# A minibinder against a Legionella Type-F conjugative transfer system protein

The binder covered a largely hydrophobic surface of this Legionella protein, where helices and loops meet several strands, with charged side chains around its border. The starting design was a 63-residue minibinder that made most of its contacts through helix 4 and the residue just beyond it.

Target sequence (possibly one domain of the protein): MKRLFGAVISMSLCCTCSAKSLGVLGHTFPVKEKSLLVLISERVQMMQKDGQWEDLERRWKDKVSSRVLRPSPLNLMRAKQNETHYYLPEAIAYKDILNDKGEVIVSKGTRVNALSQLPSYSPVWLFINFDDPAQQRFAQRIIQKHPEVDVILTGGNVAEAEQQTNQPIYFDQEARITAKLKINHVPALVTRINDSLKIEELVIGENGHAL

Starting binder: MARYSREDVRAFRELMKAKGITAQELLNAFYGPVAPVDDDDLDDDEAIERYMREAEIAYLVSF

Predicted structure:
């Protein structure tokens, strides 16, 4: 495991049991929800199979030498028809997964679903091209309706988007998120349904209304 | 809206400090190289929440 990532996770596991991920203090039923840091540690161990972690580390090293002030646009076109599909965040543990005490917490062969381990997690992710004024207007409508939305750019300037929206704005650099979720057109809205992510590619008008 | 409890934010901040891990290193591990960030961002609850949200997204799509 890469020292940076593994070191973070190993240290935190013994300190966070009393801190509920959704702010419910004093719960006595500990098996329902793990801390984010624990879940990341388990996932990194699972990624080491078939060189998945090594490939991510290699790509990181290749890009650390360059400063990315403005992310390259992904050039995703506007949706011409509404489309819905799903992403199941699930993998099979190829080896026993250990906690920082060396105890097995996930057995080899176990099917691990990320969302079932986060039963209270209810994301709203909006993928937009900020260089498109219609999508800017659509994003403002979504923010008003869902103040908890995470806005993730596929194009445009992050600082300008943060200034206009008065909230943190993210960017899908190198299409890592959109490629994995098979998002081919924007705007796209991602929400949870059961243990899956529901992805909706949405047709909008020039005034930013969904059609 | 508070997406994370104050206890979760504090635990994440203390972990990063204890391990000597910069915000830049964490973001780069999940997303690849991003724009440089200030090391003092670790003392800002809003910055820590931003990093926690990015880590959460990266976790979900890592499957």
């Amino acid at each position: 495991m890469k020292r940076l990532f593994g070191a973070v996770i190993s240290m935190s596991l013994c300190c966070t049991c009393s801190a509920k991920s959704l702010g419910v203090l004093g719960h006595t039923f500990p098996v329902k929800e793990k801390s984010l840091l624990v879940l990341i540690s388990e996932r990194v161990q699972m990624m080491q199979k078939d060189g998945q972690w090594e490939d991510l580390e290699r790509r990181w090293k290749d890009k650390v030498s360059s400063r990315v002030l403005r992310p390259s646009p992904l050039n995703l076109m506007r949706a011409k028809q509404n489309e819905t599909h799903y992403y199941l965040p699930e993998a099979i543990a190829y080896k026993d997964i250990l906690n920082d005490k060396g105890e097995v917490i996930v057995s080899k062969g176990t099917r691990v679903n990320a969302l079932s381990q986060l039963p209270s997690y209810s994301p709203v992710w909006l993928f937009i091209n900020f260089d498109d004024p219609a999508q800017q207007r659509f994003a403002q409508r979504i923010i008003q309706k869902h103040p908890e939305v995470d806005v993730i750019l596929t194009g445009g300037n992050v600082a300008e988007a943060e200034q206009q929206t008065n909230q943190p704005i993210y960017f899908d650099q190198e299409a890592r998120i959109t490629a994995k979720l098979k998002i081919n057109h924007v705007p796209a809205l991602v929400t949870r349904i059961n243990d899956s992510l529901k992805i909706e590619e949405l047709v909008i008008g020039e005034n930013g209304h969904a059609l | 809206m508070a997406r994370y409890s104050r206890e979760d934010v504090r635990a994440f901040r203390e972990l990063m400090k204890a391990k000597g891990i910069t915000a830049q290193e964490l973001l780069n591990a999940f997303y690849g190289p991003v724009a440089p960030v200030d090391d003092d961002d670790l003392d800002d609850d809003e910055a820590i929440e931003r990093y926690m949200r990015e880590a959460e997204i990266a976790y979900l799509v890592s499957f």

All structures were computed rather than measured, and each change in binding is a prediction model's rating of that variant's interface. Every variant was built on and compared with the template, the best design up to that point. Swaps are always in the binder.

## The C-terminal end

The first variant combined F30→Y and F63→K. Binder F30 had touched target I40, while the terminal F63 lay among target R43, P89, E90, A91 and V112. Computed binding went down sharply. The model could not place the binder reliably, possibly because lysine filled a ring's niche poorly and brought positive charge near target R43.

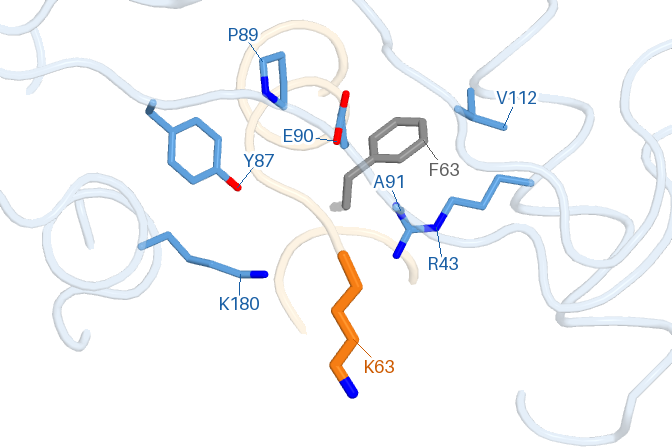
F63→K near target R43, P89, A91 and V112, with the old side chain gray, the new one orange and target residues blue. The close-ups each come from a single predicted structure, whose polar contacts are dashed; some don't hold up in repeat predictions, and the text doesn't count them.

Next, S5→L changed a loop residue with no steady partner, and V61→T changed one resting on target W125, I177 and L181. The predicted effect was neutral, so the template stayed. The new leucine reached target S21, and threonine kept W125 and L181, probably because it shares valine's branched shape.

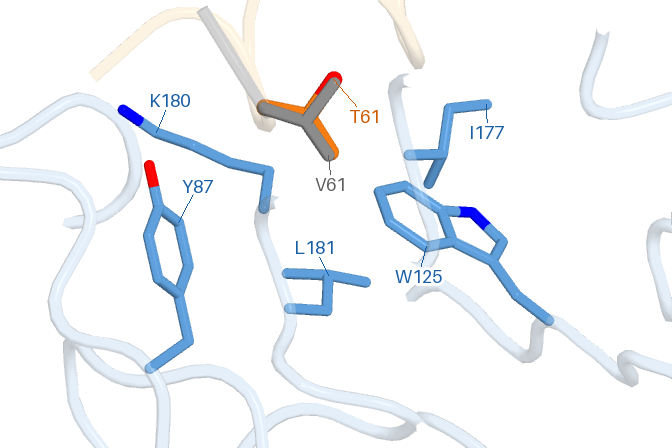
V61→T beside target W125, I177 and L181.

Y59→F and S62→Y came together. Binder Y59 had packed against target L39, I40, R43 and A114 and hydrogen-bonded to Q117, while binder S62 had hydrogen-bonded to target R43. The variant was predicted to bind more weakly. Its position was uncertain, but removing one hydroxyl and moving another onto a bulky ring may have disrupted those bonds.

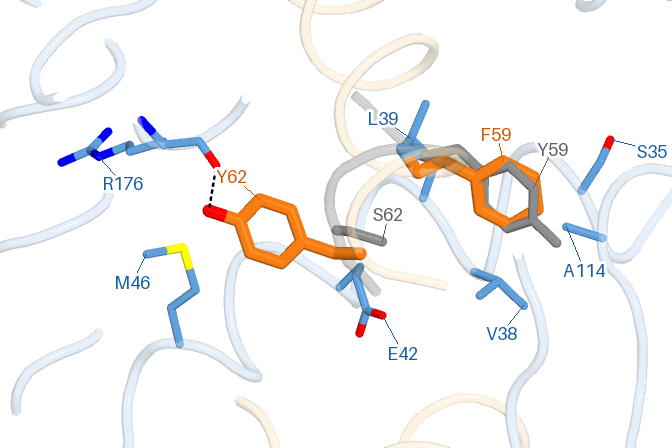
Y59→F and S62→Y with target L39, E42, M46 and A114.

## Helix 4 along the target's strands

F12→I, R50→W and I57→F replaced, in turn, a contact with target L37, a salt bridge to target E162, and packing on target W125 and I177. Computed binding was essentially unchanged, and the swaps were not kept. Binder I12 lost its partner and W50 moved to target R67 and Y170, while F57 added target D150, I152 and Y170. The extra aromatic packing may have offset the losses.

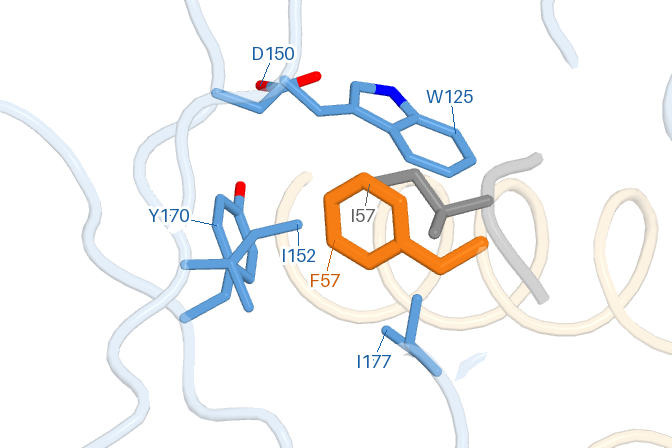
I57→F among target W125, D150, I152, Y170 and I177.

Another variant carried N28→L, I57→E and Y59→M, at positions that had touched target W60, W125 and L39, respectively. It was far inferior by the score. No dependable arrangement emerged. A carboxylate at 57 would face a greasy surface, which is a plausible cause, though the ring at 59 disappeared too.

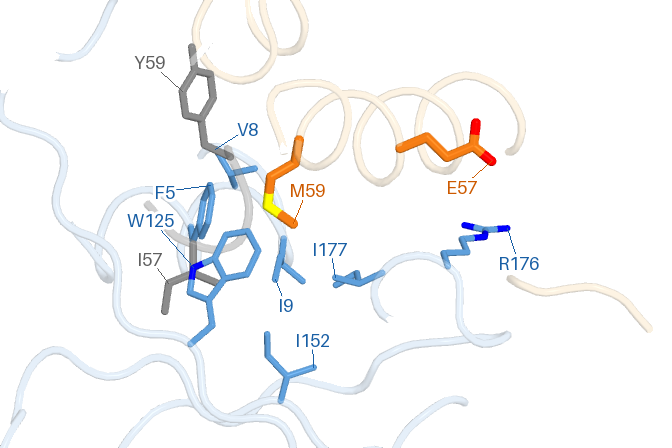
Y59→M and I57→E with target W125, I152, R176 and I177.

E7→L altered a residue with no lasting contact, alongside L60→A and V61→I. Binder L60 had nestled among target A114, L115, Y121 and W125, and V61 had met target W125, I177 and L181. The predicted effect was negative. Isoleucine retained valine's partners and L7 found none, but alanine reached only W125, suggesting that position 60 had been left underfilled. Binder R3 also lost its salt bridge to target D150.

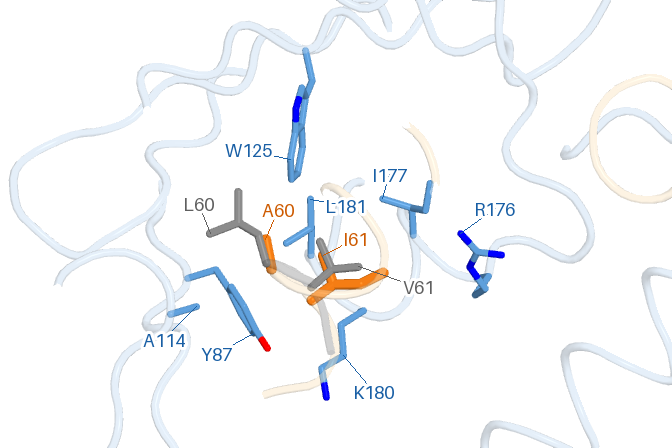
V61→I and L60→A near target A114, W125, I177 and L181.

R50→T and R53→E replaced the arginines that paired with target E162 and D150, respectively. Computed binding went down. The complex was too uncertain to interpret, although the swaps would be expected to remove both salt bridges and set a negative charge against an acidic patch.

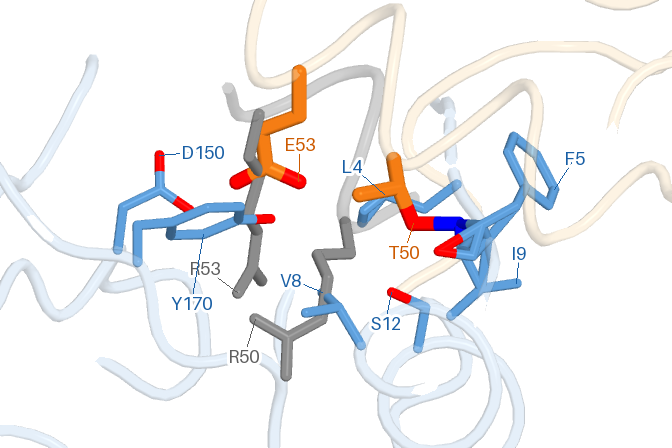
R50→T and R53→E with target residues including D150 and Y170.

## Helix 2 and the following loop

Y31→W and A55→L enlarged residues that had only grazed the target, the first at R176 and the second at L36 and I40. This variant was predicted to bind more tightly and became the template. Binder W31 packed on target R176 and I177, with a backbone hydrogen bond to R176, and binder L55 settled on target I40. As the binder shifted, its L60 gained a backbone hydrogen bond to target Y87. Either larger side chain may have helped by filling spare room.

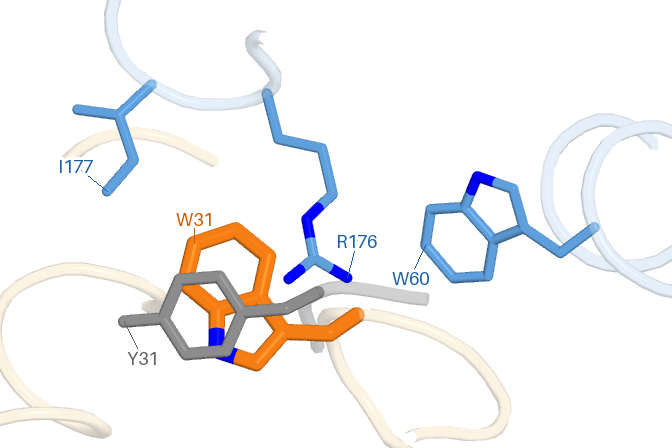
Y31→W beside target W60, R176 and I177.

A23→L, F30→L and A35→P followed. Binder A23 had no steady partner, F30 now lay on target I40 and V44, and A35 brushed target V68 and L69. Computed binding went up, and all three swaps were carried forward. Binder L30 met target M47 and W53, P35 met target R67, and L23 remained off the interface. Proline may have stiffened the loop, but its share cannot be separated from the general repacking.

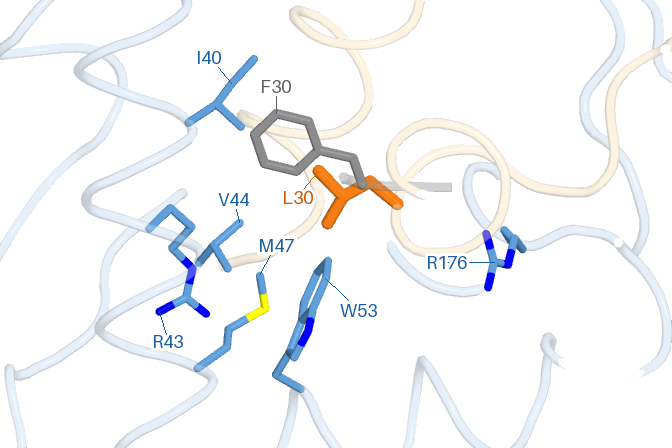
F30→L among target I40, V44, M47 and W53.

E25→D and L27→F changed two helix 2 residues that made no consistent contact with the target. The result was superior by the score and became the new template. Binder D25 touched target L4, while F27 still had no partner. The binder resettled, bringing its F12 onto target L36 and its M16 onto target L37. The contacts at the swapped positions explain little, so the benefit may have been indirect.

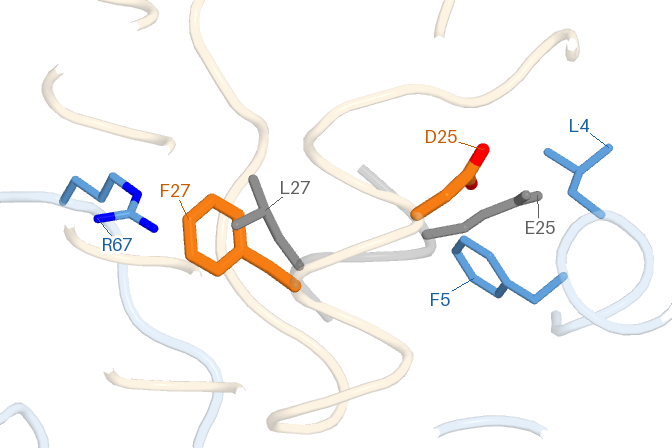
E25→D and L27→F near target L4, F5 and R67, with the old binder laid onto the new pose.

## The tip of helix 4 and the outer contacts

Y59→N and L60→F were tried as a pair. Binder Y59 had spanned target L39, I40, R43, A114 and L118, and L60 had sat against target P89, A114, L115, Y121 and W125. The predicted effect was strongly negative. The model found no convincing fit. Asparagine probably covered too little of the hydrophobic surface, and phenylalanine may have crowded the neighbouring pocket.

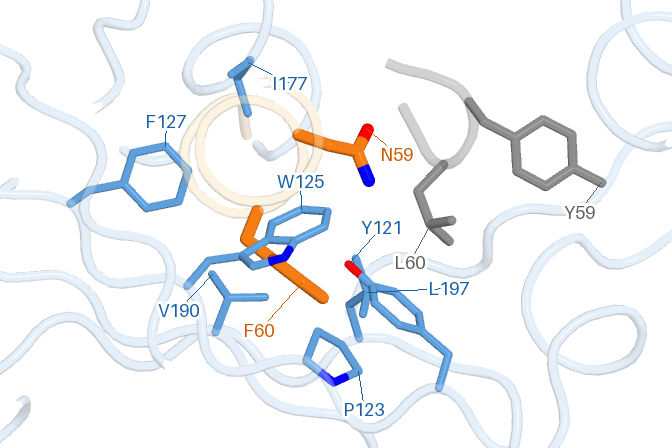
L60→F and Y59→N with target Y121, W125 and F127, the variant laid onto the earlier design's pose.

L15→F, K19→M and V34→W acted farther out. Binder L15 had packed on target M11 and L37, K19 had formed a salt bridge with target D100, and V34 had skimmed target V64 and R176. Weaker binding was predicted. Binder F15 kept only target L37, M19 lost the charge pair, and W34 made only glancing contacts. The added bulk apparently did not repay those losses.

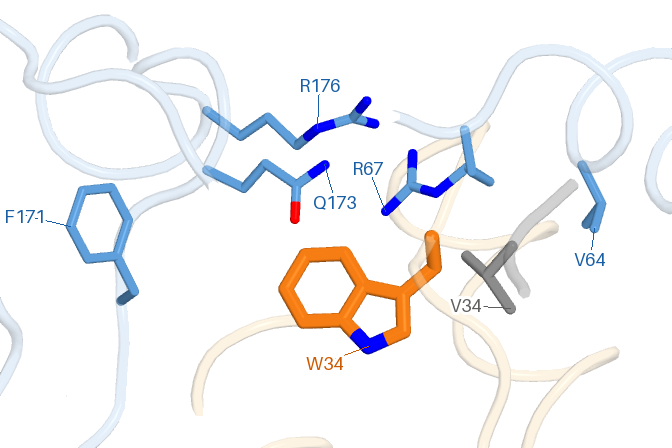
V34→W near target V64, R67, F171, Q173 and R176.

## Helix 4 and the terminal residue

Y59→F returned, this time with F63→L. The tyrosine had bridged the target's L39 helix and A114, while the terminal ring had covered target R43, P89, E90, A91, V112 and A114. Computed binding fell steeply. Binder F59 touched target L36, I40 and R43 but lost A114 and L118, and L63 retained only target P89. The whole C-terminal end seemed to have slipped from its seat.

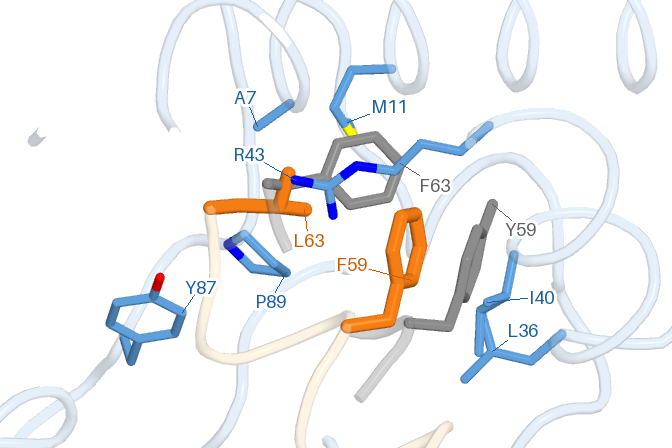
F63→L and Y59→F with target L36, I40, R43 and P89.

F63→L was then paired with I57→L, which replaced a residue packed on target W125, I152 and I177. The variant was predicted to bind much more weakly. It had no trustworthy placement. Both swaps preserved hydrophobic character, which suggests that side-chain shape mattered at one or both sites.

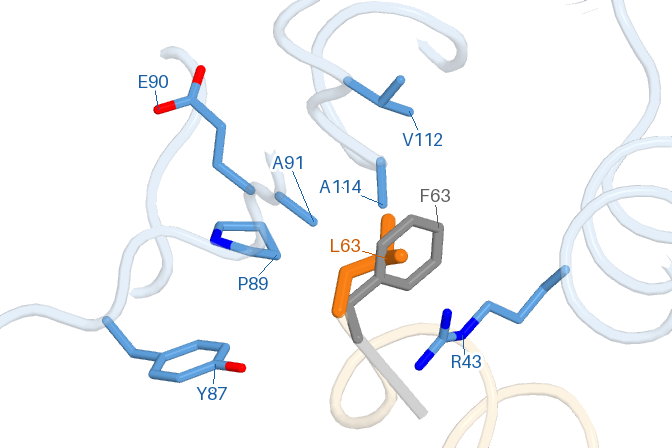
F63→L near target R43, P89, A91, V112 and A114.

M52→F changed a contact with target L36, and F63→I again replaced the ring beside target R43 and P89. This pair was far inferior by the score. Binder F52 moved to target L37, and I63 kept target P89, E90, A91 and A114 but missed R43 and V112. Isoleucine may have been too short to span the site, though the binder also shifted elsewhere.

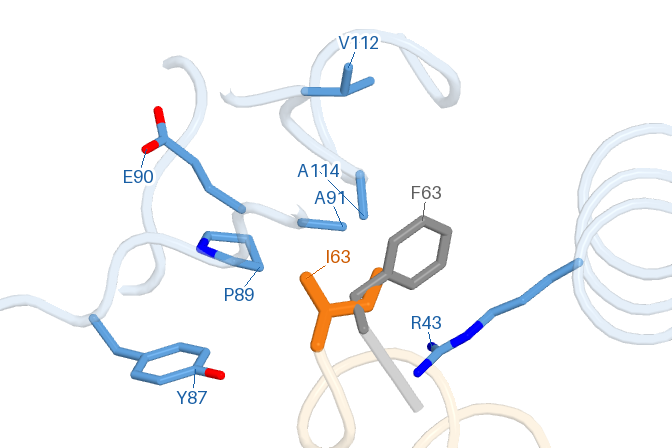
F63→I among target R43, P89, E90, A91 and V112.

L26→Y, R50→K and E54→Q altered residues touching target L37, E162 and Y170, respectively. The predicted effect was negative. Binder Y26 moved to target I40, V44 and W53, and Q54 stayed on target Y170. Lysine preserved the salt bridge but lacked the hydrogen bonds that R50 had made to target I169 and Y170. That loss, or the displacement of binder helix 1, could account for the decline.

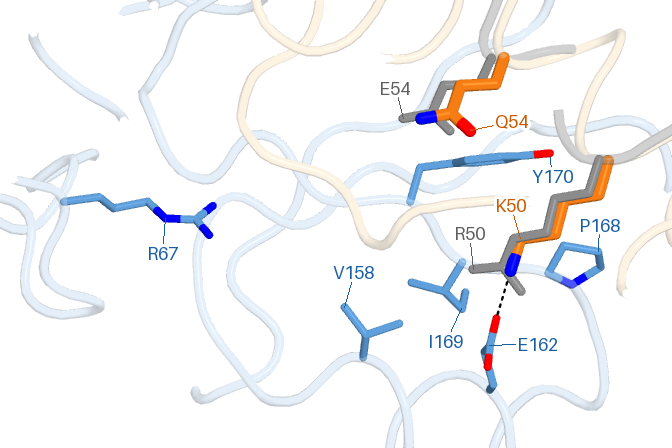
R50→K and E54→Q beside target E162, P168, I169 and Y170.

E56→K, Y59→R and F63→L changed residues that had packed on target L36 and Y121, on target L39 and I40, and on target P89 and V112, respectively. Computed binding dropped substantially. The model could not settle on a complex. Both rings were gone, and the new arginine may have been repelled by target R43.

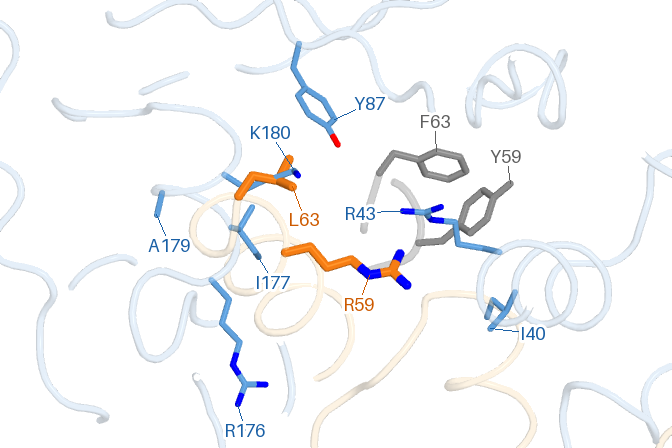
F63→L and Y59→R with target I40, R43 and Y87, the variant laid onto the earlier design's pose.

## What the target wants

The best design carried Y31→W, A55→L, A23→L, F30→L, A35→P, E25→D and L27→F. It was predicted to bind much more tightly than the start, with a confidently modelled interface.

Final binder: MARYSREDVRAFRELMKAKGITLQDLFNALWGPVPPVDDDDLDDDEAIERYMRELEIAYLVSF

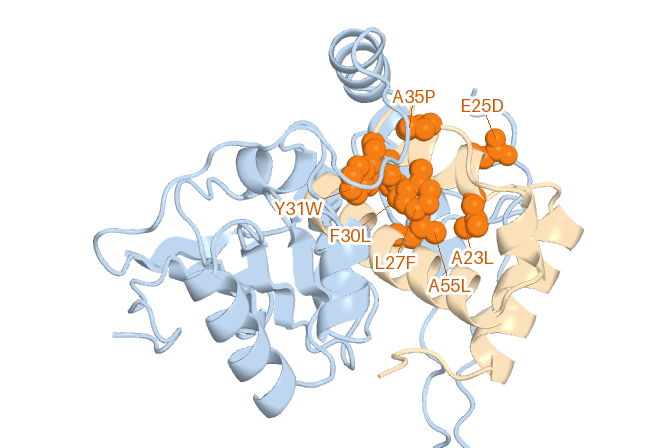
The final complex, with the target pale blue, the binder pale orange and side chains that differ from the start as orange spheres.

No swap was tested alone, so the preferences at each position are inferences. The predictions favor keeping the binder's C-terminal cluster: tyrosine at 59 against target L39 and I40, leucine at 60 between target L115 and W125, serine at 62 bonding to target R43, and phenylalanine at 63 across target P89 and V112. Every variant that changed one of these scored lower, even with similar side chains.

Binder position 57 appeared to suit isoleucine or phenylalanine, and 61 a small branched residue. Arginines at 50 and 53 matched target E162 and D150, although tryptophan at 50 was tolerated alongside other swaps. The gains came with changes around this core, including tryptophan at 31 against target R176 and I177, leucines at 30 and 55 near target I40, and proline at 35 beside target R67.

The predictions argue against putting charge into the hydrophobic cluster, shrinking its side chains, placing an acid opposite target D150, or trading a salt bridge for bulk that finds nothing to pack against.